Q: What are the two proteins?

A: The target is a DUF718 domain-containing protein from Alphaproteobacteria, possibly one domain of a longer chain.
Target sequence: MMAAMNIVRMRVKPEREAEWLRFHRERDIGDFEGMTSLRVIRIGEHEYMVLGEWISMEALAATRPTMIAALDDFRDMLEELAEGGAVTDPRSGEVVIERLP
The binder is a nanobody of 118 residues, numbered straight along the chain.
Starting binder: EVQLVESGGGLVQPGGSLRLSCAASDYTFSIYRMGWYRQAPGKGREFVAAIDYSGYTKYADSVKGRFTISRDNSKNTVYLQMNSLRAEDTAVYYCAASDPLFGNDVYWGQGTQVTVSS

Backbone model:
């Protein structure tokens, strides 16, 4: 099985940023079967990427209902990223090269 | 890959109505954000309406109160009910689908022509 990652860029409403960070800090990641890590990185003013690592693309795909539920919990904290109301900018894929020191 | 096929376009008089349909080929349709965009001659593609997996809808200001987006997940189909049509609604209407979780690719249909004229 090849590992997989998903990466989601989001902008957070300034007044909800502490709440959004707290949500990610406190949520139970055990509900994500097959997830091996979760990282939240700041990439600009009120702008973040949430990075998940998974044992496989199959495990990532199977978590869709859980991920949709999580998005519902914080959707109203997010800014629109584009005309038309999208609040997420996602990418995902297989890990094809892994190098560890 | 998602294939999208629009239908229901045509010629209509001002004040008339049309219903557009967009059929999707993918069983994951129910989780996609679905939308309608339009492009008039000499203009860029503009947002018309969107509906997400939870049923949340958004409309361009120019169509609010006249257009209604809906989805039927059992038929993998999204609809745009267009009422009180105006000449400025004349455009090619495109269906679009995007995955809110795993990819930023937007899948587009081929478009269906809507013409509003006397």

Q: Where does it sit, and how are effects judged?

A: It covers a helical stretch of the target from L60 to R75, the strand residues N6, V8 and P90 to S92, and a loop from E80 to T88. That surface mixes greasy patches (M67, I68, L71) with charges: R64 and R75 positive, E80 and E83 negative. Nothing here is measured in a lab; the structures are modelled, and each effect is called from a structure prediction model's score for the interface.

Q: Start with CDR2, where Y53 lies against target I68, L71 and D72 and hydrogen-bonds to D72. The mutation is Y to T at position 53. Does this mutant represent an improvement in binding?

A: No; predicted binding is neither better nor worse, so the parent stays the starting design. T53 keeps the hydrogen bond to D72 and touches I68, but gives up L71. Nearby, D52, S54 and P100 pick up contacts with R75, D72 and I68, which may offset the smaller side chain.

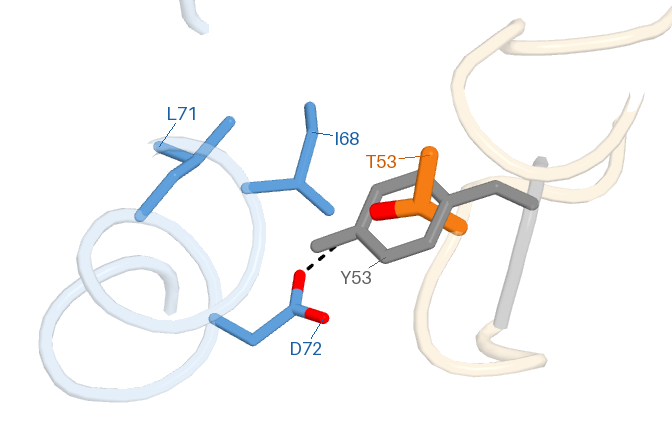
Y to T at position 53, with the old side chain gray, the new one orange and target residues I68, L71 and D72 blue. Each close-up shows one of several predicted models, with close polar atoms joined by dashes; only those that persist from model to model count as bonds in the text.

Q: In CDR3, D99 forms a salt bridge with target R64. Will the target be bound less tightly after D to E at position 99?

A: No, equally tightly, by prediction, and the parent is unchanged. E99 keeps the salt bridge with R64. Both side chains are acidic, so the likely reason is that the charge pairing survives the extra length.

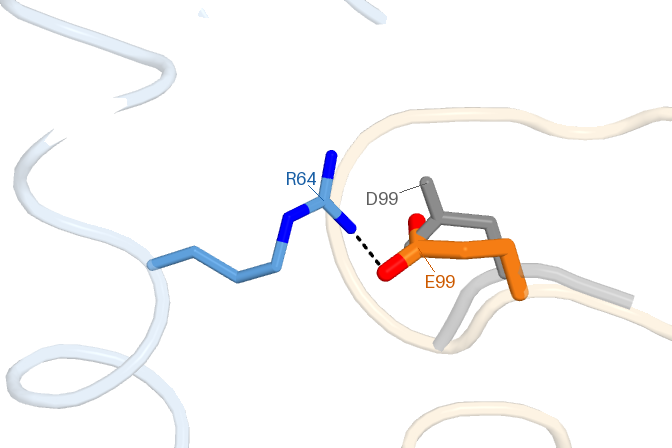
D to E at position 99, beside target R64.

Q: Now a double mutant: D to N at position 99 and F to W at position 102. D99 pairs with R64, while F102 lies on L60, A61, R64 and M67 and its backbone bonds to S92. Gain, loss or no change?

A: A large predicted loss; neither mutation is kept. The model no longer places either new residue with confidence, so there are no contacts to read. N is neutral and cannot form the salt bridge with R64, which probably hurts, but the share due to W102 can't be separated.

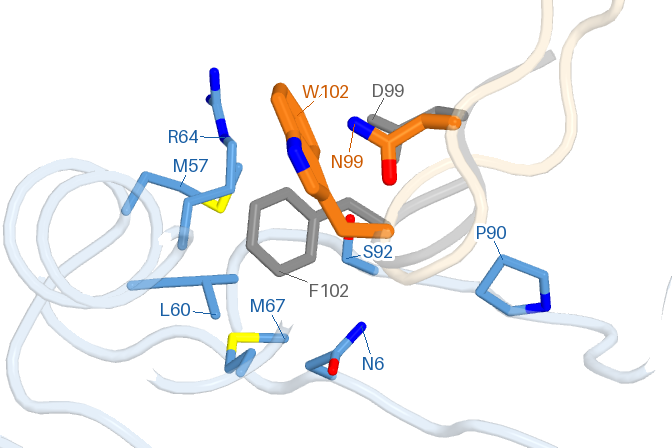
D to N at position 99 and F to W at position 102, near target residues including L60, R64, M67 and S92.

Q: Next, P to F at position 100 with G to P at position 103. P100 offers a backbone hydrogen bond to T88, and G103 only grazes P90 and R91. Is this mutant an improvement?

A: No; it is predicted to be neither better nor worse, and the parent stands. F100 spreads over M67, I68 and L71 but loses the bond to T88, and P103 rests on P90. Elsewhere, L101 gains L60 and a backbone bond to S92 but leaves I68, F102 leaves L60, and the D72 hydrogen bond passes from Y53 to S54. The new greasy contact seems to be paid for by these losses.

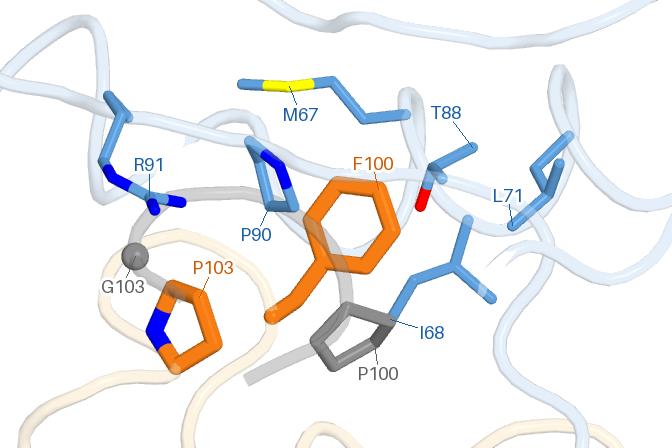
P to F at position 100 and G to P at position 103, near target residues M67, I68, L71, T88, P90 and R91.

Q: L101, in the middle of CDR3, packs against target M67 and I68. Will the target be bound less tightly after L to I at position 101?

A: Yes, less tightly, the model predicts, so L101 stays. I101 has no reliably placed contacts. I is as greasy as L but branches differently, so shape rather than polarity is the likelier problem.

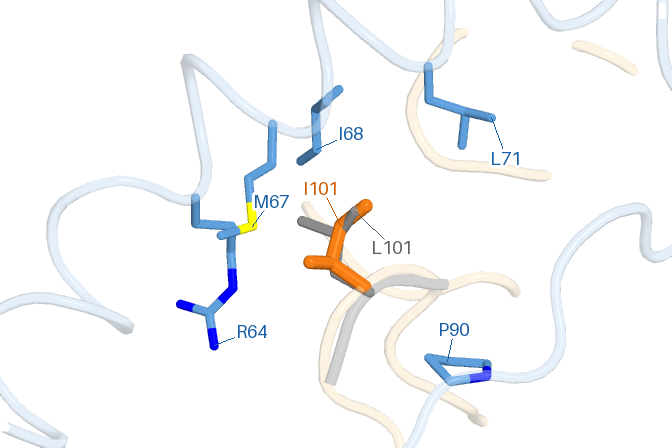
L to I at position 101, near target residues R64, M67, I68, L71 and P90.

Q: In CDR1, I31 rests on target R64. Gain, loss or no change from I to Y at position 31?

A: A predicted gain, and Y31 joins the parent. The new side chain still covers R64 and also reaches I68. A larger aromatic side chain can cover more surface, which probably explains the result.

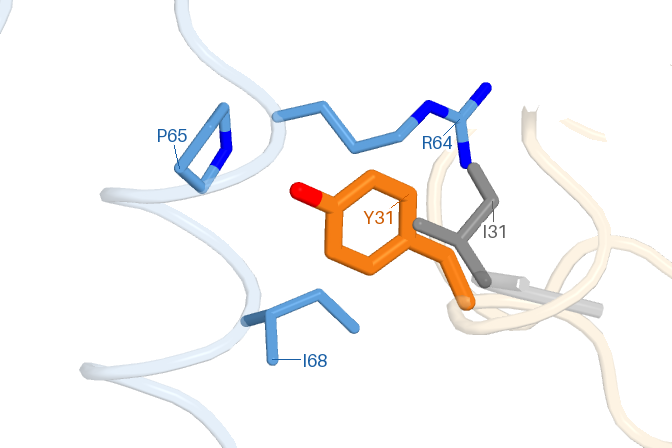
I to Y at position 31, near target residues R64, P65 and I68.

Q: With Y31 in place, G103 barely meets P90, and N104 barely meets P90 and R91. The mutations are G to S at position 103 and N to P at position 104. Does this mutant represent an improvement?

A: Yes, a predicted improvement, and both mutations join the parent. S103 still only brushes P90, while P104 now packs against R91; R33 loses its packing on G84. P104's contact may help, since proline is rigid and nonpolar, but the pair was not split.

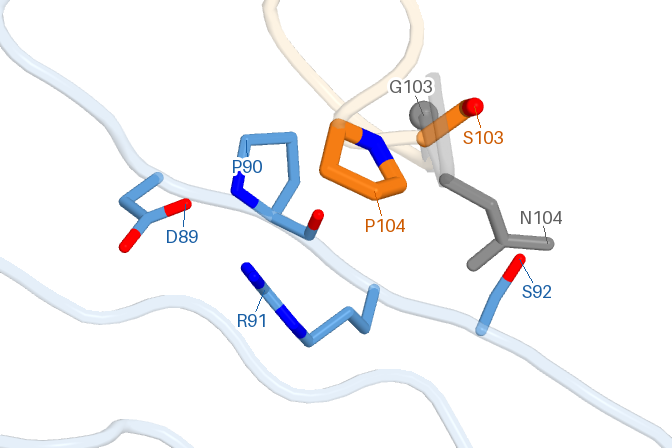
G to S at position 103 and N to P at position 104, near target residues D89, P90, R91 and S92.

Q: Now a triple mutant: Y to V at position 31, R to D at position 33 and F to L at position 102. Y31 covers R64, P65 and I68; R33 hydrogen-bonds to the backbone of G84 and packs on A86; F102 packs on L60 and R64 and bonds through its backbone to S92. Will the target be bound less tightly?

A: Yes, much less tightly by prediction, and the parent keeps all three residues. V31 reaches only R64, and D33 has no steady contact. L102 holds L60, R64 and the backbone bonds, and adds packing on S92. The smaller V31 covers less surface, a plausible part of the loss, but the three mutations are not separated here.

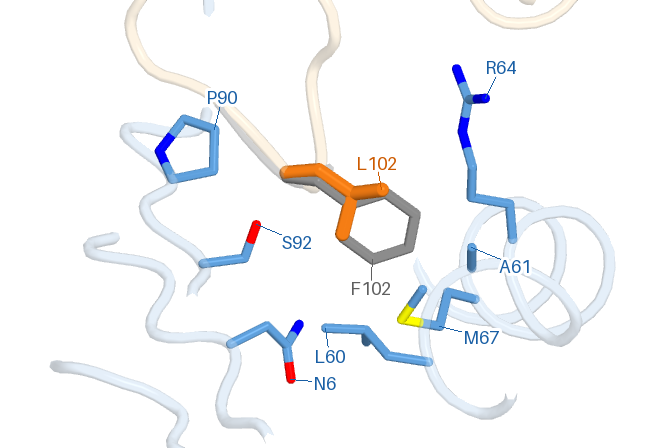
F to L at position 102 from the triple mutant, near target residues including L60, R64, M67 and S92.

Q: Take F to L at position 102 alone, with the same old contacts on L60, R64 and S92. Gain, loss or no change?

A: A predicted loss, so F102 remains in the parent. L102 keeps L60 and the backbone bonds and adds packing on S92, but no longer packs on R64. L101 also leaves R64, and K58 stops packing on E80. A smaller side chain without an aromatic ring probably covers R64 less well.

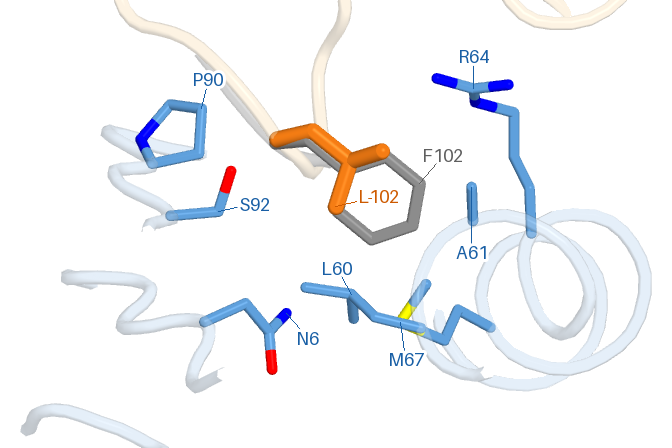
F to L at position 102 as a single mutation, near target residues including L60, R64, M67 and S92.

Q: And R to D at position 33 alone? R33 hydrogen-bonds to the backbone of G84 and packs on A86. Is that an improvement?

A: No; predicted binding is neither better nor worse, and R33 stays. D33 makes no steady contact, and Y56 loses its packing on R75. In return K58 hydrogen-bonds to the backbone of E83 and F102 packs on S92, which may balance the account.

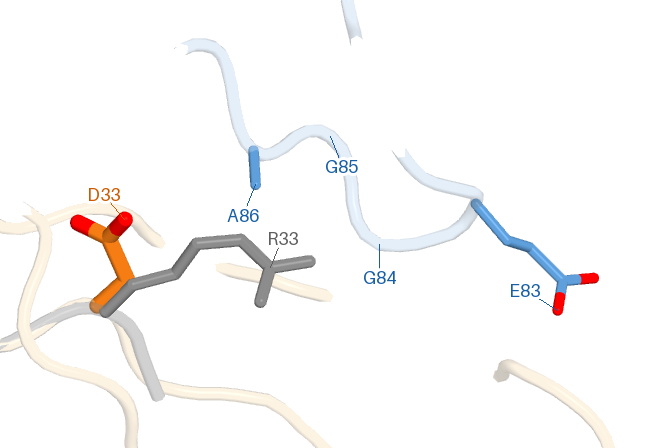
R to D at position 33, near target residues E83, G84, G85 and A86.

Q: What about R to V at position 33 with F to W at position 102? The old residues are the same R33, on G84 and A86, and F102, on L60, R64 and S92. Will the target be bound less tightly?

A: Yes, less tightly, according to the prediction, and the parent is unchanged. V33 touches nothing steadily. W102 keeps the S92 backbone bonds and packs on N6, L60, T63, R64 and M67, more neighbors than F102 had. The contacts at 102 therefore don't explain the loss; V33, which cannot hydrogen-bond through its side chain, may contribute.

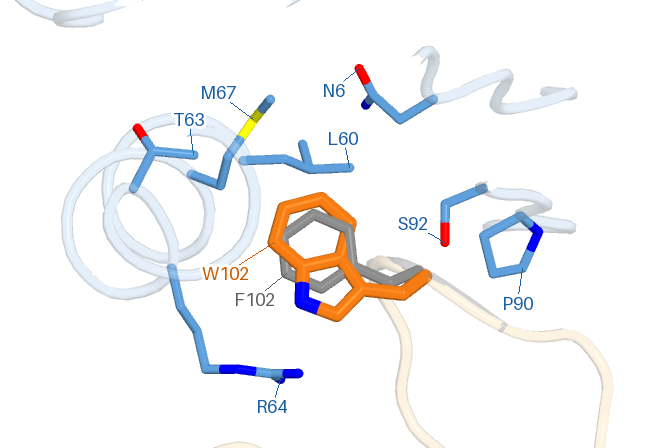
F to W at position 102, near target residues including N6, L60, T63, R64 and M67.

Q: Another triple: Y to T at position 53, S to T at position 98 and F to L at position 102. Y53 touches I68, L71 and D72, S98 has no steady contact, and F102 sits on L60, R64 and S92. Gain, loss or no change?

A: A predicted gain, and all three mutations join the parent. T53 keeps I68 and the D72 hydrogen bond, T98 still touches nothing, and L102 packs on L60, R64 and S92 with its backbone bonds intact. T28 gains a hydrogen bond to R64, D52 packs on R75 and P100 on I68, while K58 loses packing on E80 and L101 on R64. L102 alone was predicted to hurt, so the benefit seems to depend on the combination; which partner matters is unresolved.

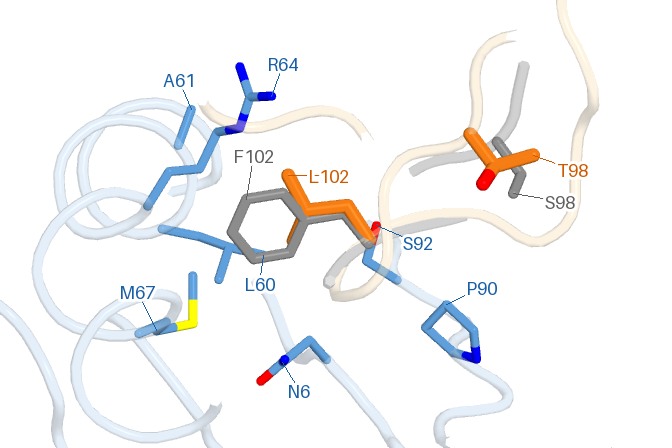
S to T at position 98 and F to L at position 102, near target residues including L60, R64, M67 and S92.

Q: In this new parent, D52 packs on R75 and forms a salt bridge with it, and Y56 barely meets E80. The mutations are D to Y at position 52 and Y to S at position 56. Is this mutant an improvement?

A: No, a large predicted regression, and neither mutation is kept. Y52 still packs on R75 and hydrogen-bonds to the backbone of G85, but S56 has no steady contact and K58 loses its packing on G84. Y is uncharged, so the lost salt bridge is the likeliest cause, though S56 is not ruled out.

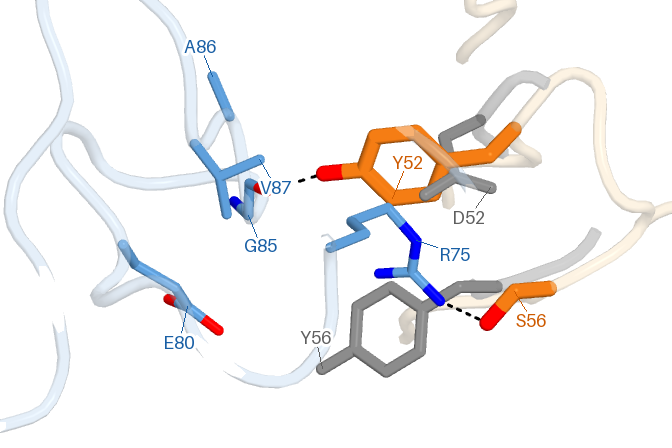
D to Y at position 52 and Y to S at position 56, near target residues R75, E80, G85, A86 and V87.

Q: Next come Y to W at position 32, R to T at position 33 and L to W at position 101. Y32 barely meets R64, R33 bonds to the backbone of G84 and packs on A86, and L101 packs on M67 and I68 with a backbone bond to N6. Will the target be bound less tightly?

A: Yes, far less tightly in the prediction, so the parent holds. W32 and T33 have no steady contact. W101 keeps the N6 bond, packs on V8, M10, M67, L71 and F74, and hydrogen-bonds to the backbone of M67. Meanwhile T28 loses its bond to R64, T53 its bond to D72, and K58 its packing on G84, though S54 now bonds to D72. The bulk of W101 may disturb its surroundings, but three mutations came together.

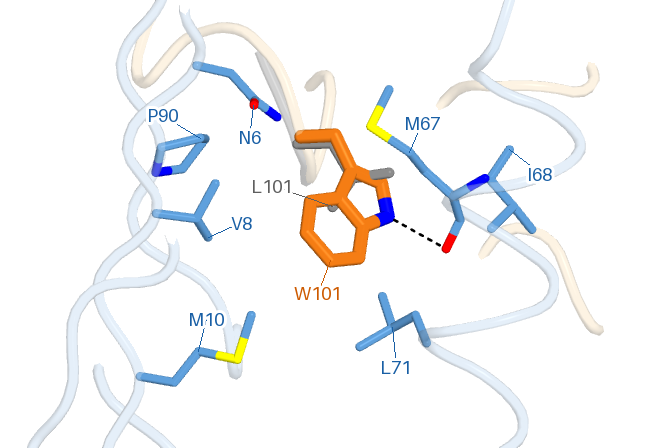
L to W at position 101, near target residues including N6, V8, M10, M67 and L71.

Q: Try R to D at position 33 with D to Y at position 52. R33 holds G84 and A86, and D52 holds R75. Gain, loss or no change?

A: A predicted loss, and the parent keeps R33 and D52. D33 now forms a salt bridge with R75, while Y52 packs on R75 and bonds to the backbone of G85. L101 gains L71, but K58 leaves G84, P100 leaves I68 and L102 leaves S92. D33 restores a negative charge opposite R75, yet apparently not enough to make up for the other changes.

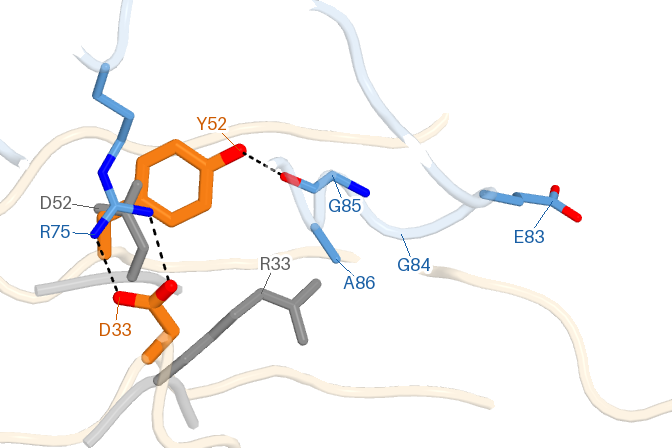
R to D at position 33 and D to Y at position 52, near target residues R75, E83, G84, G85 and A86.

Q: And D to Y at position 52 with V to P at position 106? D52 packs on and pairs with R75; V106 has no steady contact. Is it an improvement?

A: No, a large predicted regression, so both mutations are dropped. Y52 again packs on R75 and bonds to the backbone of G85, and P106 touches nothing. T28 loses its bond to R64 and K58 its packing on G84. The missing charge opposite R75 is again a likely cause, but P106 could also contribute.

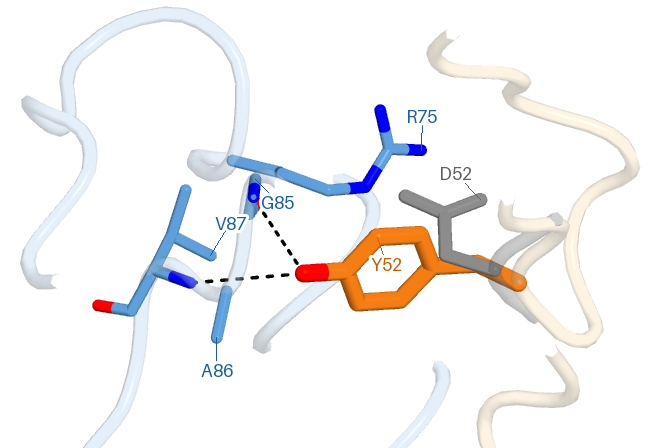
D to Y at position 52, near target residues R75, G85, A86 and V87.

Q: Which design ends up best?

A: The parent carrying Y31, T53, T98, L102, S103 and P104, predicted to bind far better than the starting design.
Final binder: EVQLVESGGGLVQPGGSLRLSCAASDYTFSYYRMGWYRQAPGKGREFVAAIDTSGYTKYADSVKGRFTISRDNSKNTVYLQMNSLRAEDTAVYYCAATDPLLSPDVYWGQGTQVTVSS

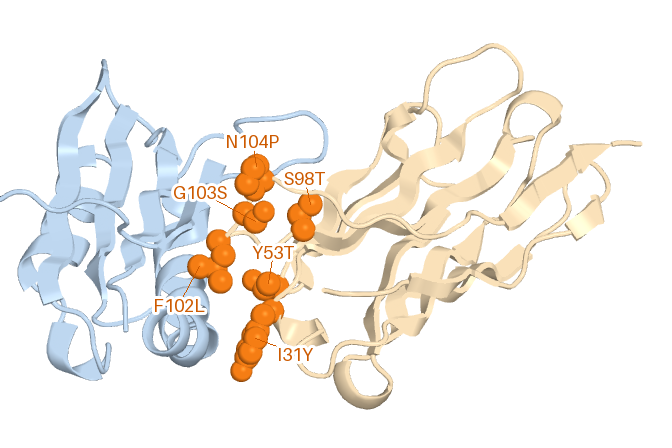
The whole final complex, with the target pale blue, the binder pale orange and the side chains that differ from the start shown as orange spheres.

Q: So what does this target want from a binder?

A: The predictions favor acids opposite its two arginines. At 99, D and E serve equally well against R64, and the neutral N appears only in a much worse double mutant. At 52, D pairs with R75, and every mutant with Y there is predicted to be worse, though never with Y52 alone.

Position 31 favors a large aromatic side chain, Y, over I against R64 and I68. Position 101 favors L over M67 and I68: I alone is worse, and W fares badly in company. At 102, avoid reading one residue in isolation: L loses alone but belongs to the best design, while W appears only in losing combinations. Its backbone bonds to S92 persist with F, L or W wherever the contacts can be read.

Position 53 tolerates Y or T, both able to hydrogen-bond to D72. Position 33 is tolerant of D on its own, so R there looks useful but not essential. S103 with P104 is favored as a pair, with P104 against R91. K58, paired with E80 and never mutated, is sensibly left basic. Above all, avoid trading a charge pair for bulk: added contacts alone do not predict a better binder here.